Notes on a Small Protein Binder for a Yippee-like Protein

The target is a yippee-like protein from Petrosaviidae, and the sequence shown may be one domain of it.

Target sequence: MGLLFLERLEGEGVFRCRRCRVDAASKDAIISRDFYGRSGRAYLFDHVVNICLGPNEDRYLVTGLHTVNDIYCSCCQQILGWRYEKAYEQSQKYKEGKYILERARMVKDG

Starting binder, the first working design: QKISVDDLSNELQDRVDRIYRRSGNPGIYKLVEAILNGDEEKEARLAKLFSPEDVEEARRIAEEALQ

The two are predicted to dock like this:
């Protein structure tokens, strides 16, 4: 049994895990608000904290083949979204290494 | 200036998400935003894509947000 290290984000506009309220991302890290997941609107971030990644999985999206990892809250293990590991279409490569968090899985404070 | 669904309370955003899930149409976010910003022409055009019940709920969400 080990200690869980949790990072804190400062400032206004911090998104937190809806279940356990641990910090996940700052609004300042948003790259795009024009994404949608199963639960609703989702945001593309260049930086997130306090998460764990699932295994690589290949998925065929409307925009082509992608390899993604599911994102889990490191504290409570609630699924929060997915990370783009690889985009096989050139026009989609801007997403590589970036994180999608679903709005419905988070709460925003401030 | 312009009000986004992202600026709404978590409860109101959850209500917009519920319309999205049952309608399958992400245009609901644009409809709510059009109502919030008083863009009547855009509201009229987008409302045609949704059931009367969903349009009525979108209007209630926007009204509550502006109180």

All structures here are computer models, and every verdict on binding is computed from them; nothing has been measured.

Trial 1 makes three changes to the binder: Asn10 to Asp and Arg21 to Phe on the first helix, and Tyr29 to Val on the second. The result is a poorer predicted binder, so the starting design stays the working design. There, Asn10 rests on the target's Val107, Arg21 packs on Ser39 and hydrogen-bonds to its backbone, and Tyr29 packs on Tyr36 and Arg41 while its side chain bonds to the backbone of Arg41. The model cannot settle where the changed binder sits, so its new contacts can't be read. Phe and Val cannot make the side-chain hydrogen bonds they replace, which may contribute, but the three changes are not separated.

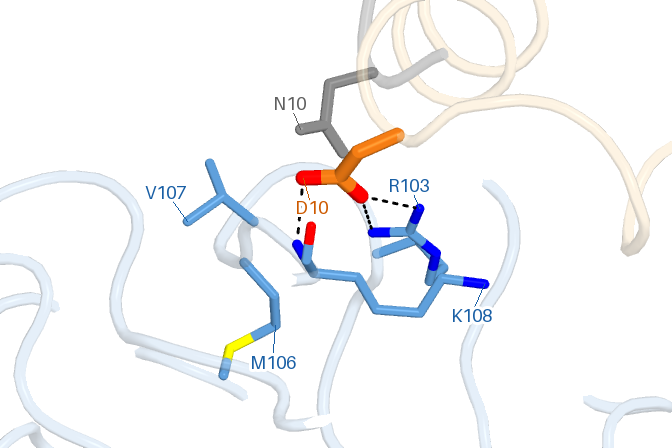
Asn10 to Asp, with the old side chain in gray, the new one in orange and the target's Arg103, Met106, Val107 and Lys108 in blue. Dashes in these pictures mark polar contacts in a single prediction; a bond that most other predictions lack is treated as absent in the text.

Trial 2 makes one change, Arg21 to Gln on the first helix. Predicted affinity rises, and Gln21 joins the working design. The contacts look the same before and after: either side chain packs on the target's Ser39 and hydrogen-bonds to its backbone. They do not explain the gain. One possible reason is charge, since this region of the target is rich in arginine and Gln brings no positive charge to it.

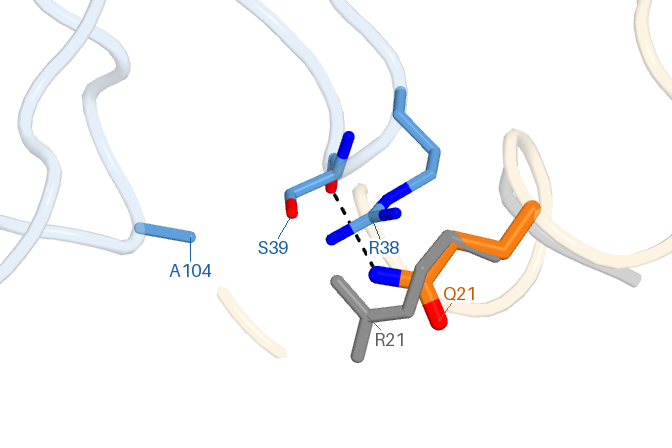
Arg21 to Gln, near the target's Arg38, Ser39 and Ala104.

Trial 3 changes Gln13 to Asn and Tyr20 to Arg, both on the first helix. Computed binding goes down sharply, and the working design is kept. In it, Gln13 packs on the target's Arg103, while Tyr20 lies against Tyr36, Ser39 and Gly40 and its side chain bonds to the backbone of Gly37. With the changes, the binder has no dependable placement. Arg20 swaps an aromatic ring for a positive charge close to the target's Arg38, a likely handicap, though the shorter Asn13 may share the blame.

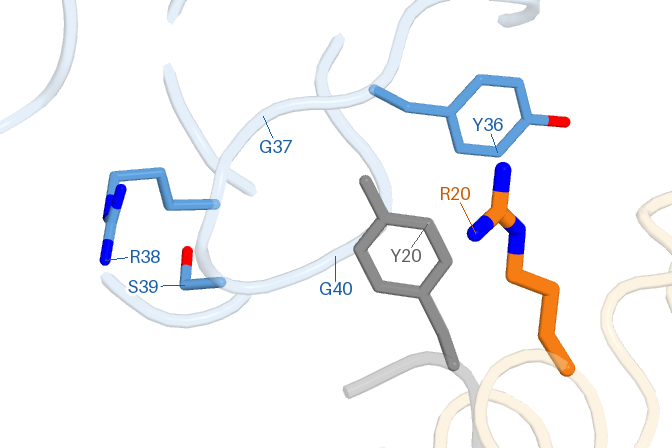
Tyr20 to Arg, with the target's Tyr36, Gly37, Arg38, Ser39 and Gly40.

Trial 4 changes Asn10 to Asp and Tyr20 to Phe on the first helix, and Pro26 to Lys at the second. This is a better predicted binder, and all three changes are carried forward. Asn10 had only light contact with Arg103, Val107 and Lys108 of the target; the side chain of Asp10 hydrogen-bonds to the backbone of Lys108. Phe20 still packs on Ser39 and Gly40 but gives up Tyr36 and the bond to Gly37. Lys26 packs on Tyr36, as Pro26 did. Elsewhere, the binder's Asp6 loses its salt bridge with Arg33. An acid near Arg103 and Lys108 is a plausible source of the gain, but the trial cannot assign it.

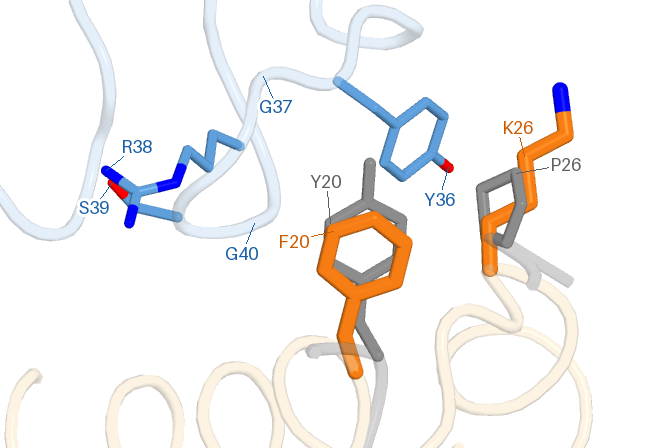
Tyr20 to Phe and Pro26 to Lys, with the target's Tyr36, Gly37, Arg38, Ser39 and Gly40.

Trial 5 changes Gln21 to Ile on the first helix, and Lys26 to Ala and Tyr29 to Leu on the second. The variant is much less likely to bind, by the model, and is set aside. The old side chains hold Ser39 (Gln21), Tyr36 (Lys26), and Tyr36 with Arg41 (Tyr29). No trustworthy arrangement replaces them. All three new side chains are nonpolar, so the side-chain hydrogen bonds of Gln21 and Tyr29 cannot be kept; that may explain part of the fall.

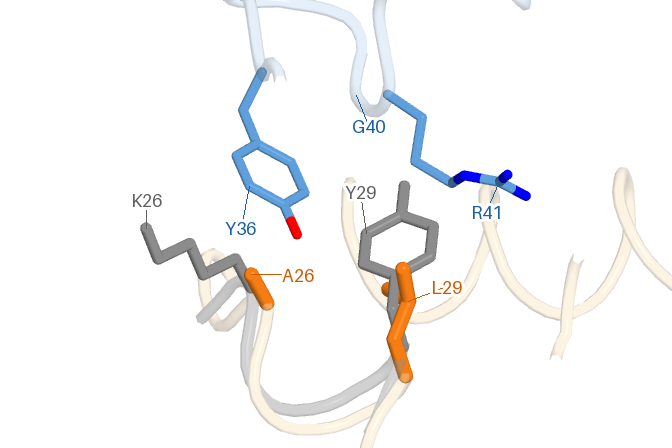
Lys26 to Ala and Tyr29 to Leu, with the target's Tyr36, Gly40 and Arg41.

Trial 6 changes Asp10 to Glu and Phe20 to Tyr on the first helix. Predicted affinity falls a long way, and the working design stands. Asp10 has been bonding to the backbone of the target's Lys108, and Phe20 packing on Ser39 and Gly40; the model is too unsure of the new complex to show what becomes of either. Glu keeps the negative charge but is longer, so length may matter at position 10. Tyr20 was present in the starting design, and its part in this result is unclear.

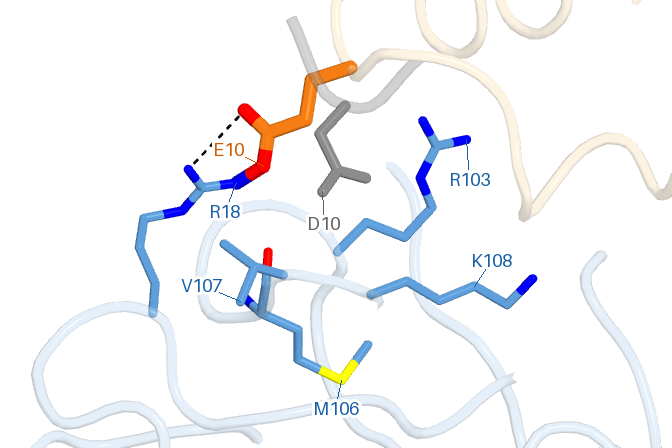
Asp10 to Glu, with the target's Arg18, Arg103, Met106, Val107 and Lys108.

Trial 7 changes Asp10 to Asn, Phe20 to Tyr and Gln21 to Arg, returning three first-helix positions to their starting residues. It is a far poorer predicted binder, and none of the changes is kept. The contacts at stake are those of Asp10 with Lys108, Phe20 with Ser39 and Gly40, and Gln21 with Ser39, and the variant's own pose is too uncertain to compare. Together the changes remove a negative charge and add a positive one facing a basic part of the target, which may weaken the fit.

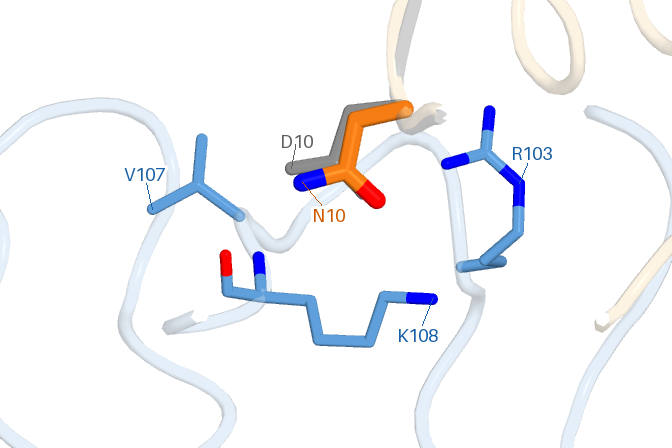
Asp10 to Asn, the variant laid onto the earlier design's pose, with the target's Arg103, Val107 and Lys108.

Trial 8 changes Gln13 to Asn on the first helix and Lys26 to Pro at the second. Computed binding drops steeply, so both are rejected. Here the contacts can be read, and the changed residues keep theirs: Asn13 packs on the target's Arg103 and Pro26 on Tyr36. Around them, Asp6 gains a salt bridge with Arg33 and a hydrogen bond from its own backbone to Lys108, and Asp10 packs on Val107. However, Asp14 and Asp17 both lose their salt bridges with Arg103. That lost charge pairing is a reasonable suspect.

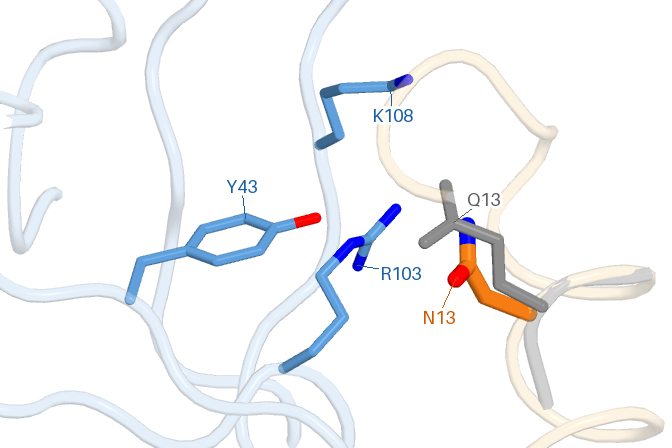
Gln13 to Asn, with the target's Tyr43, Arg103 and Lys108.

Trial 9 changes Asp10 to Tyr on the first helix and Tyr29 to Glu on the second. The model rates it much less likely to bind, and the working design is unchanged. Asp10 loses its negative charge, and Tyr29 loses the ring that packs on the target's Tyr36 and Arg41. Glu29 could in principle attract Arg41, but no reliable pose shows it doing so. Charge alone may be a poor substitute for an aromatic ring here, though Tyr10 could equally be at fault.

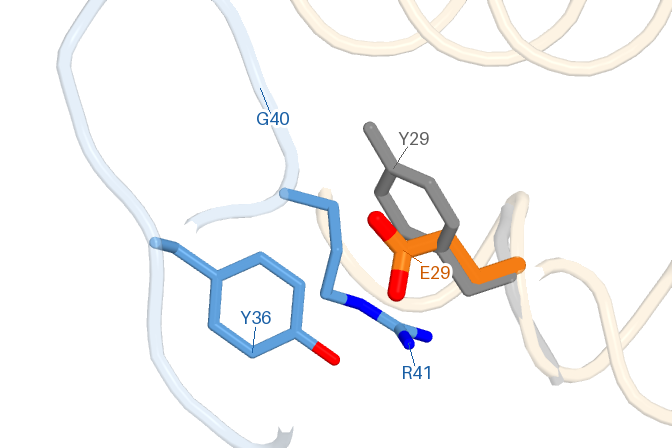
Tyr29 to Glu, the variant laid onto the earlier design's pose, with the target's Tyr36, Gly40 and Arg41.

Trial 10 changes Gly27 to Glu on the second helix and Glu63 to Lys on the fourth. This is a better predicted binder, and both changes enter the working design. Neither position has a lasting contact with the target, before or after. The one recorded difference is at Asp6, which regains its salt bridge with the target's Arg33. The contacts do not show how such remote changes would bring that about.

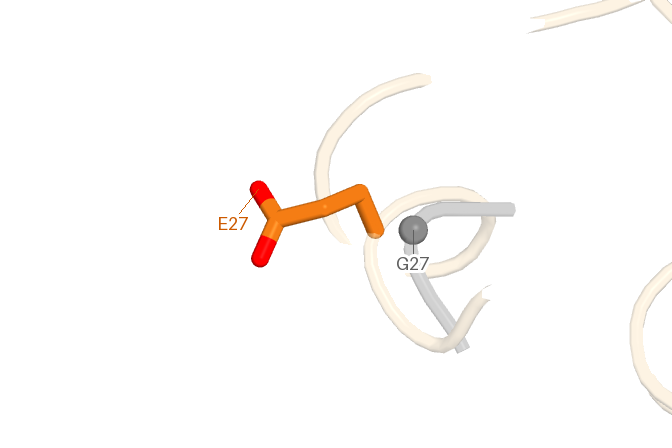
Gly27 to Glu, with no target residue close enough to be drawn.

Trial 11 changes Asp6 to Pro in the loop before the first helix, and Gln21 to Lys on that helix. Predicted affinity falls heavily, and the working design remains. Asp6 forms salt bridges with the target's Arg33 and Arg41 and both packs on and hydrogen-bonds to Tyr43; Gln21 holds Ser39. The variant gives no firm picture of its interface. Pro6 has no charge to offer the two arginines, a likely part of the loss, while Lys21 adds a positive charge nearby.

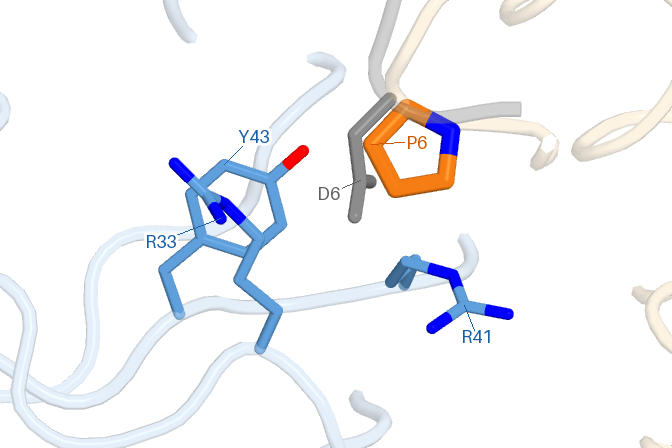
Asp6 to Pro, with the target's Arg33, Arg41 and Tyr43.

Trial 12 changes Asp17 to Asn on the first helix and Lys30 to Asp on the second. Computed binding goes up, and both changes are kept. Asp17 had a salt bridge with the target's Arg103; the side chain of Asn17 instead bonds to the backbone of Arg41. Position 30 has no steady contact either way. Asp10 now pairs with Arg103 and Glu33 with Arg41, while Asp6 loses Arg33 and Asp14 loses Arg103. Since Asp10 takes over Arg103, Asp17's charge may be dispensable, but the two changes are not tested apart.

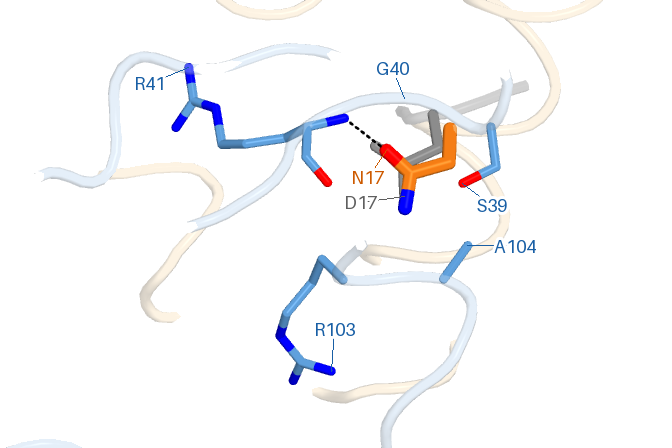
Asp17 to Asn, with the target's Ser39, Gly40, Arg41, Arg103 and Ala104.

Trial 13 changes Asn17 to Asp and Gln21 to Arg on the first helix, restoring the starting residues at both. It is a poorer predicted binder, and the working design holds. Asp17 recovers its salt bridge with the target's Arg103, Arg21 keeps Gln21's contacts with Ser39, and Asp10 gains a salt bridge with Lys108. Against this, Asp6 no longer packs on Arg33 and Glu33 loses Arg41. Arg21's positive charge may again be unwelcome, in keeping with trial 2, where that position changed alone.

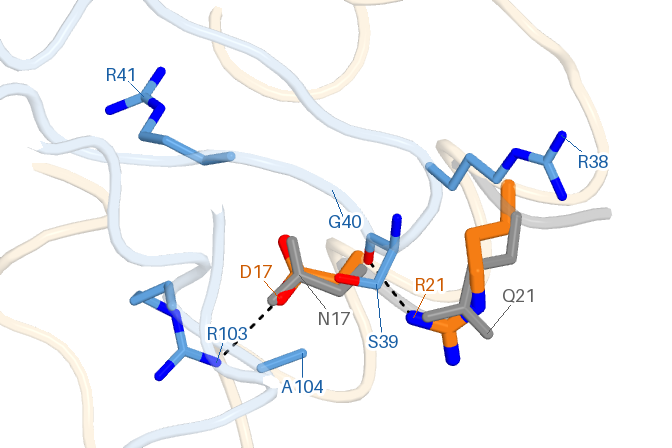
Asn17 to Asp and Gln21 to Arg, with the target's Arg38, Ser39, Gly40, Arg41, Arg103 and Ala104.

Trial 14 changes Leu12 to Phe and Arg18 to Glu on the first helix, and Ala47 to Arg on the third. Predicted affinity falls, and the changes are dropped. None of these positions has a steady contact with the target, yet the interface shifts. Asn17's side chain bonds to the backbone of Ser39 instead of Arg41, and Phe20 gains packing on Tyr36, but Gln13 stops packing on Arg103 and Tyr29 loses its bond to the backbone of Arg41. Those losses fit the result without showing which change causes them.

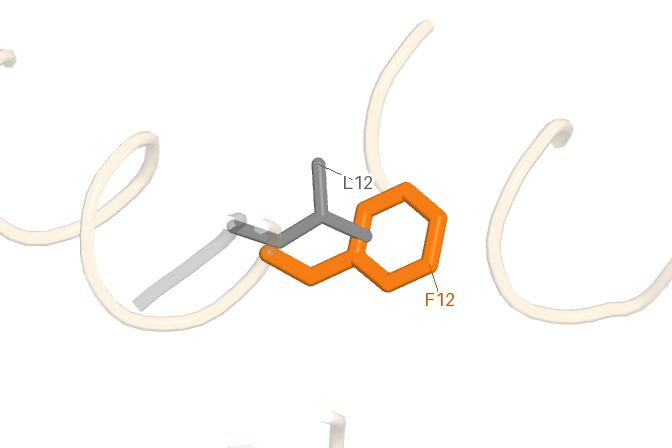
Leu12 to Phe, with no target residue close enough to be drawn.

Trial 15 changes Asp6 to Asn in the loop and Asp10 to Glu on the first helix. The variant is a far poorer predicted binder and is not adopted. Asp6 has a salt bridge with the target's Arg41 and a hydrogen bond to Tyr43; Asp10 has a salt bridge with Arg103, packing on Val107 and a bond to the backbone of Lys108. The model offers no settled pose to replace these. Asn6 is similar in size to Asp but uncharged, so losing the pairing with Arg41 may hurt; the longer Glu10 may also.

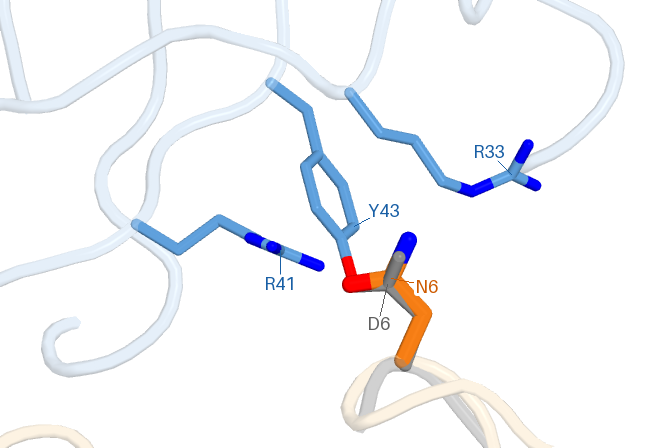
Asp6 to Asn, the variant laid onto the earlier design's pose, with the target's Arg33, Arg41 and Tyr43.

Trial 16 changes Gln13 to Met and Asn17 to Ser on the first helix. By the model it is more likely to bind, and it becomes the working design. The new residues themselves do little: Gln13's hydrogen bond to the target's Arg103 gives way to Met13's light contact with Tyr43 and Arg103, and Ser17 only grazes Ser39. Glu33 also loses Arg41. Meanwhile Asp10 packs on Lys108 and reaches Asp109, through hydrogen bonds from both its side chain and its backbone. That stronger hold at Asp10 may outweigh the losses.

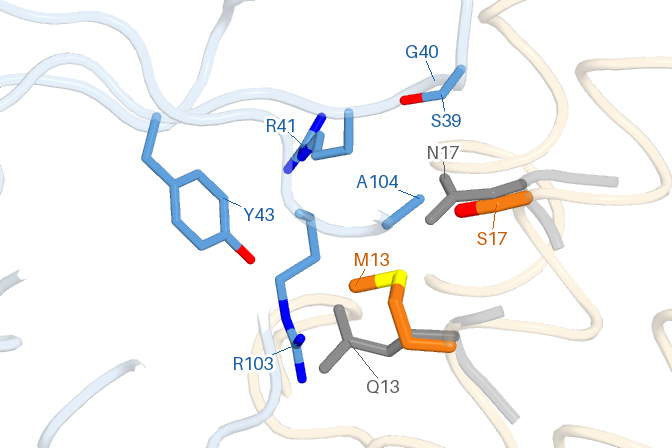
Gln13 to Met and Asn17 to Ser, with the target's Ser39, Gly40, Arg41, Tyr43, Arg103 and Ala104.

Trial 17 changes Asp14 to Tyr and Gln21 to Asn on the first helix. Computed binding falls greatly, and the working design is retained. The binder now sits differently on the target. Asp14's salt bridge with Arg18 is gone, with Tyr14 only lightly touching Tyr36 and Arg41, and Asn21 brushes Asp34 instead of holding Ser39. Losing the acid opposite Arg18 may matter, but so may the shorter side chain at 21.

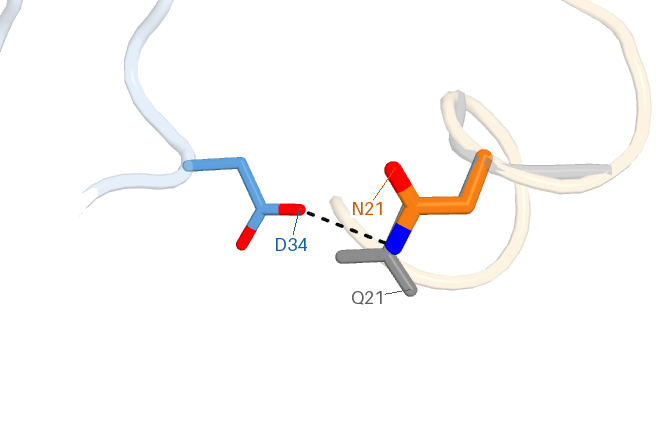
Gln21 to Asn, the old binder laid onto the new pose, with the target's Asp34.

Trial 18 changes Asp10 to Arg and Phe20 to Asn on the first helix. Predicted affinity drops severely, and neither change is kept. Asp10 is paired with the target's Arg103 and bonded to Lys108 and Asp109; Phe20 packs on Ser39 and Gly40. The new complex is not predicted with any certainty. Arg10 would place positive charge beside Arg103 and Lys108, a probable source of repulsion, while Asn20 gives up the aromatic ring.

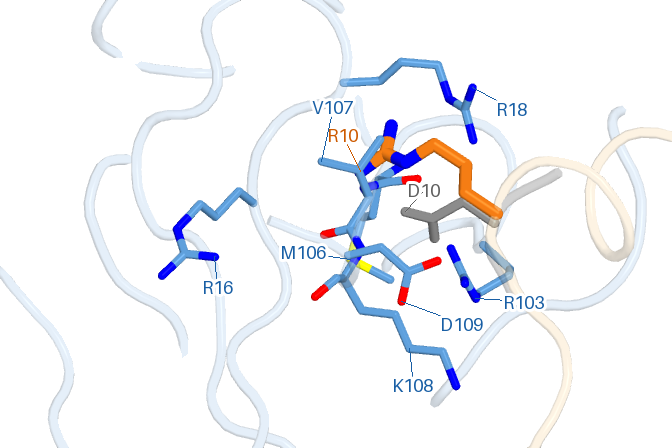
Asp10 to Arg, the variant laid onto the earlier design's pose, with the target's Arg16, Arg18, Arg103, Met106, Val107, Lys108 and Asp109.

Trial 19 changes Val5 to Ile in the loop and Asp10 to Lys on the first helix. It is a much poorer predicted binder, so the working design stays as it was. Val5 has only slight contact with the target's Arg41, whereas Asp10 holds Arg103, Lys108 and Asp109. Again the model finds no convincing pose. Lys10 reverses the charge facing Arg103 and Lys108, the likelier problem, though Ile5 is not tested alone.

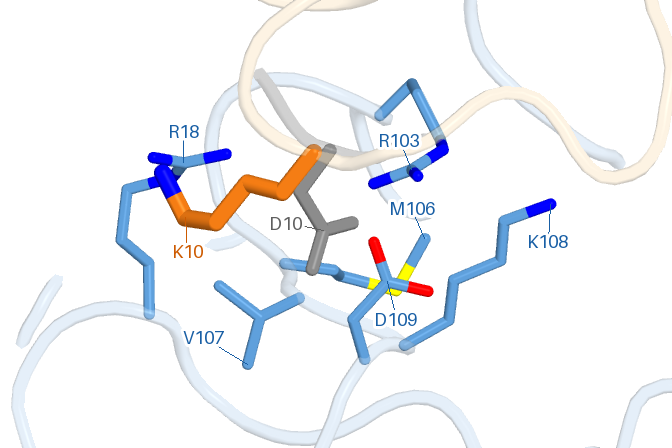
Asp10 to Lys, the variant laid onto the earlier design's pose, with the target's Arg18, Arg103, Met106, Val107, Lys108 and Asp109.

The overall best is the design from trial 16, a far better predicted binder than the starting one, with a confidently modelled interface.

Final design: QKISVDDLSDELMDRVSRIFQRSGNKEIYDLVEAILNGDEEKEARLAKLFSPEDVEEARRIAKEALQ

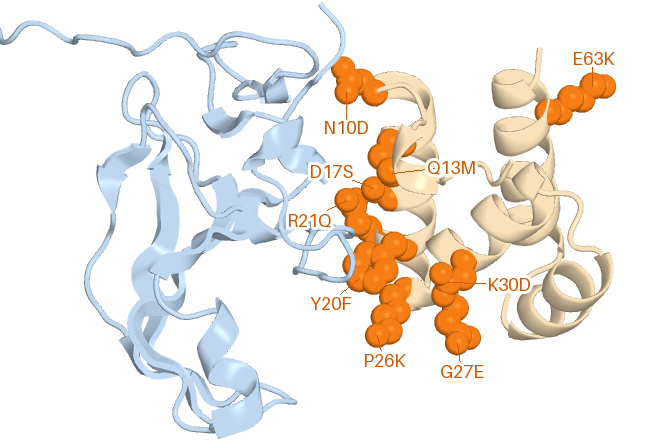
The whole final complex, with the target in pale blue, the binder in pale orange and the side chains that differ from the start as orange spheres.

What the predictions favor on this target is acid against its basic patch. Position 10 carries much of the interface and seems to want Asp: Asn, Glu, Tyr, Arg and Lys all appear there in losing variants, though always with another change. Asp6 suits Arg41 and Tyr43, and Asp14 suits Arg18; their replacements also fail only in company. At position 20, a ring that packs on Ser39 and Gly40 looks useful. Phe is in the best design, and Tyr is not ruled out, but Arg and Asn fare badly in combination. Position 21 wants a polar side chain that reaches Ser39 without positive charge, and Gln over Arg is the one preference here tested by itself. Tyr29 is best left as the aromatic partner of Tyr36 and Arg41, since Val, Leu and Glu all occur in losing sets. Lys26 packs on Tyr36, but so does Pro, so the choice there is less certain. Positions 13 and 17 can carry the lightly touching Met and Ser, provided Asp10 keeps its hold. The main things to avoid are positive charge at positions 10 and 21, and the assumption that residues away from the interface are neutral: changes there accompany both a gain and a loss.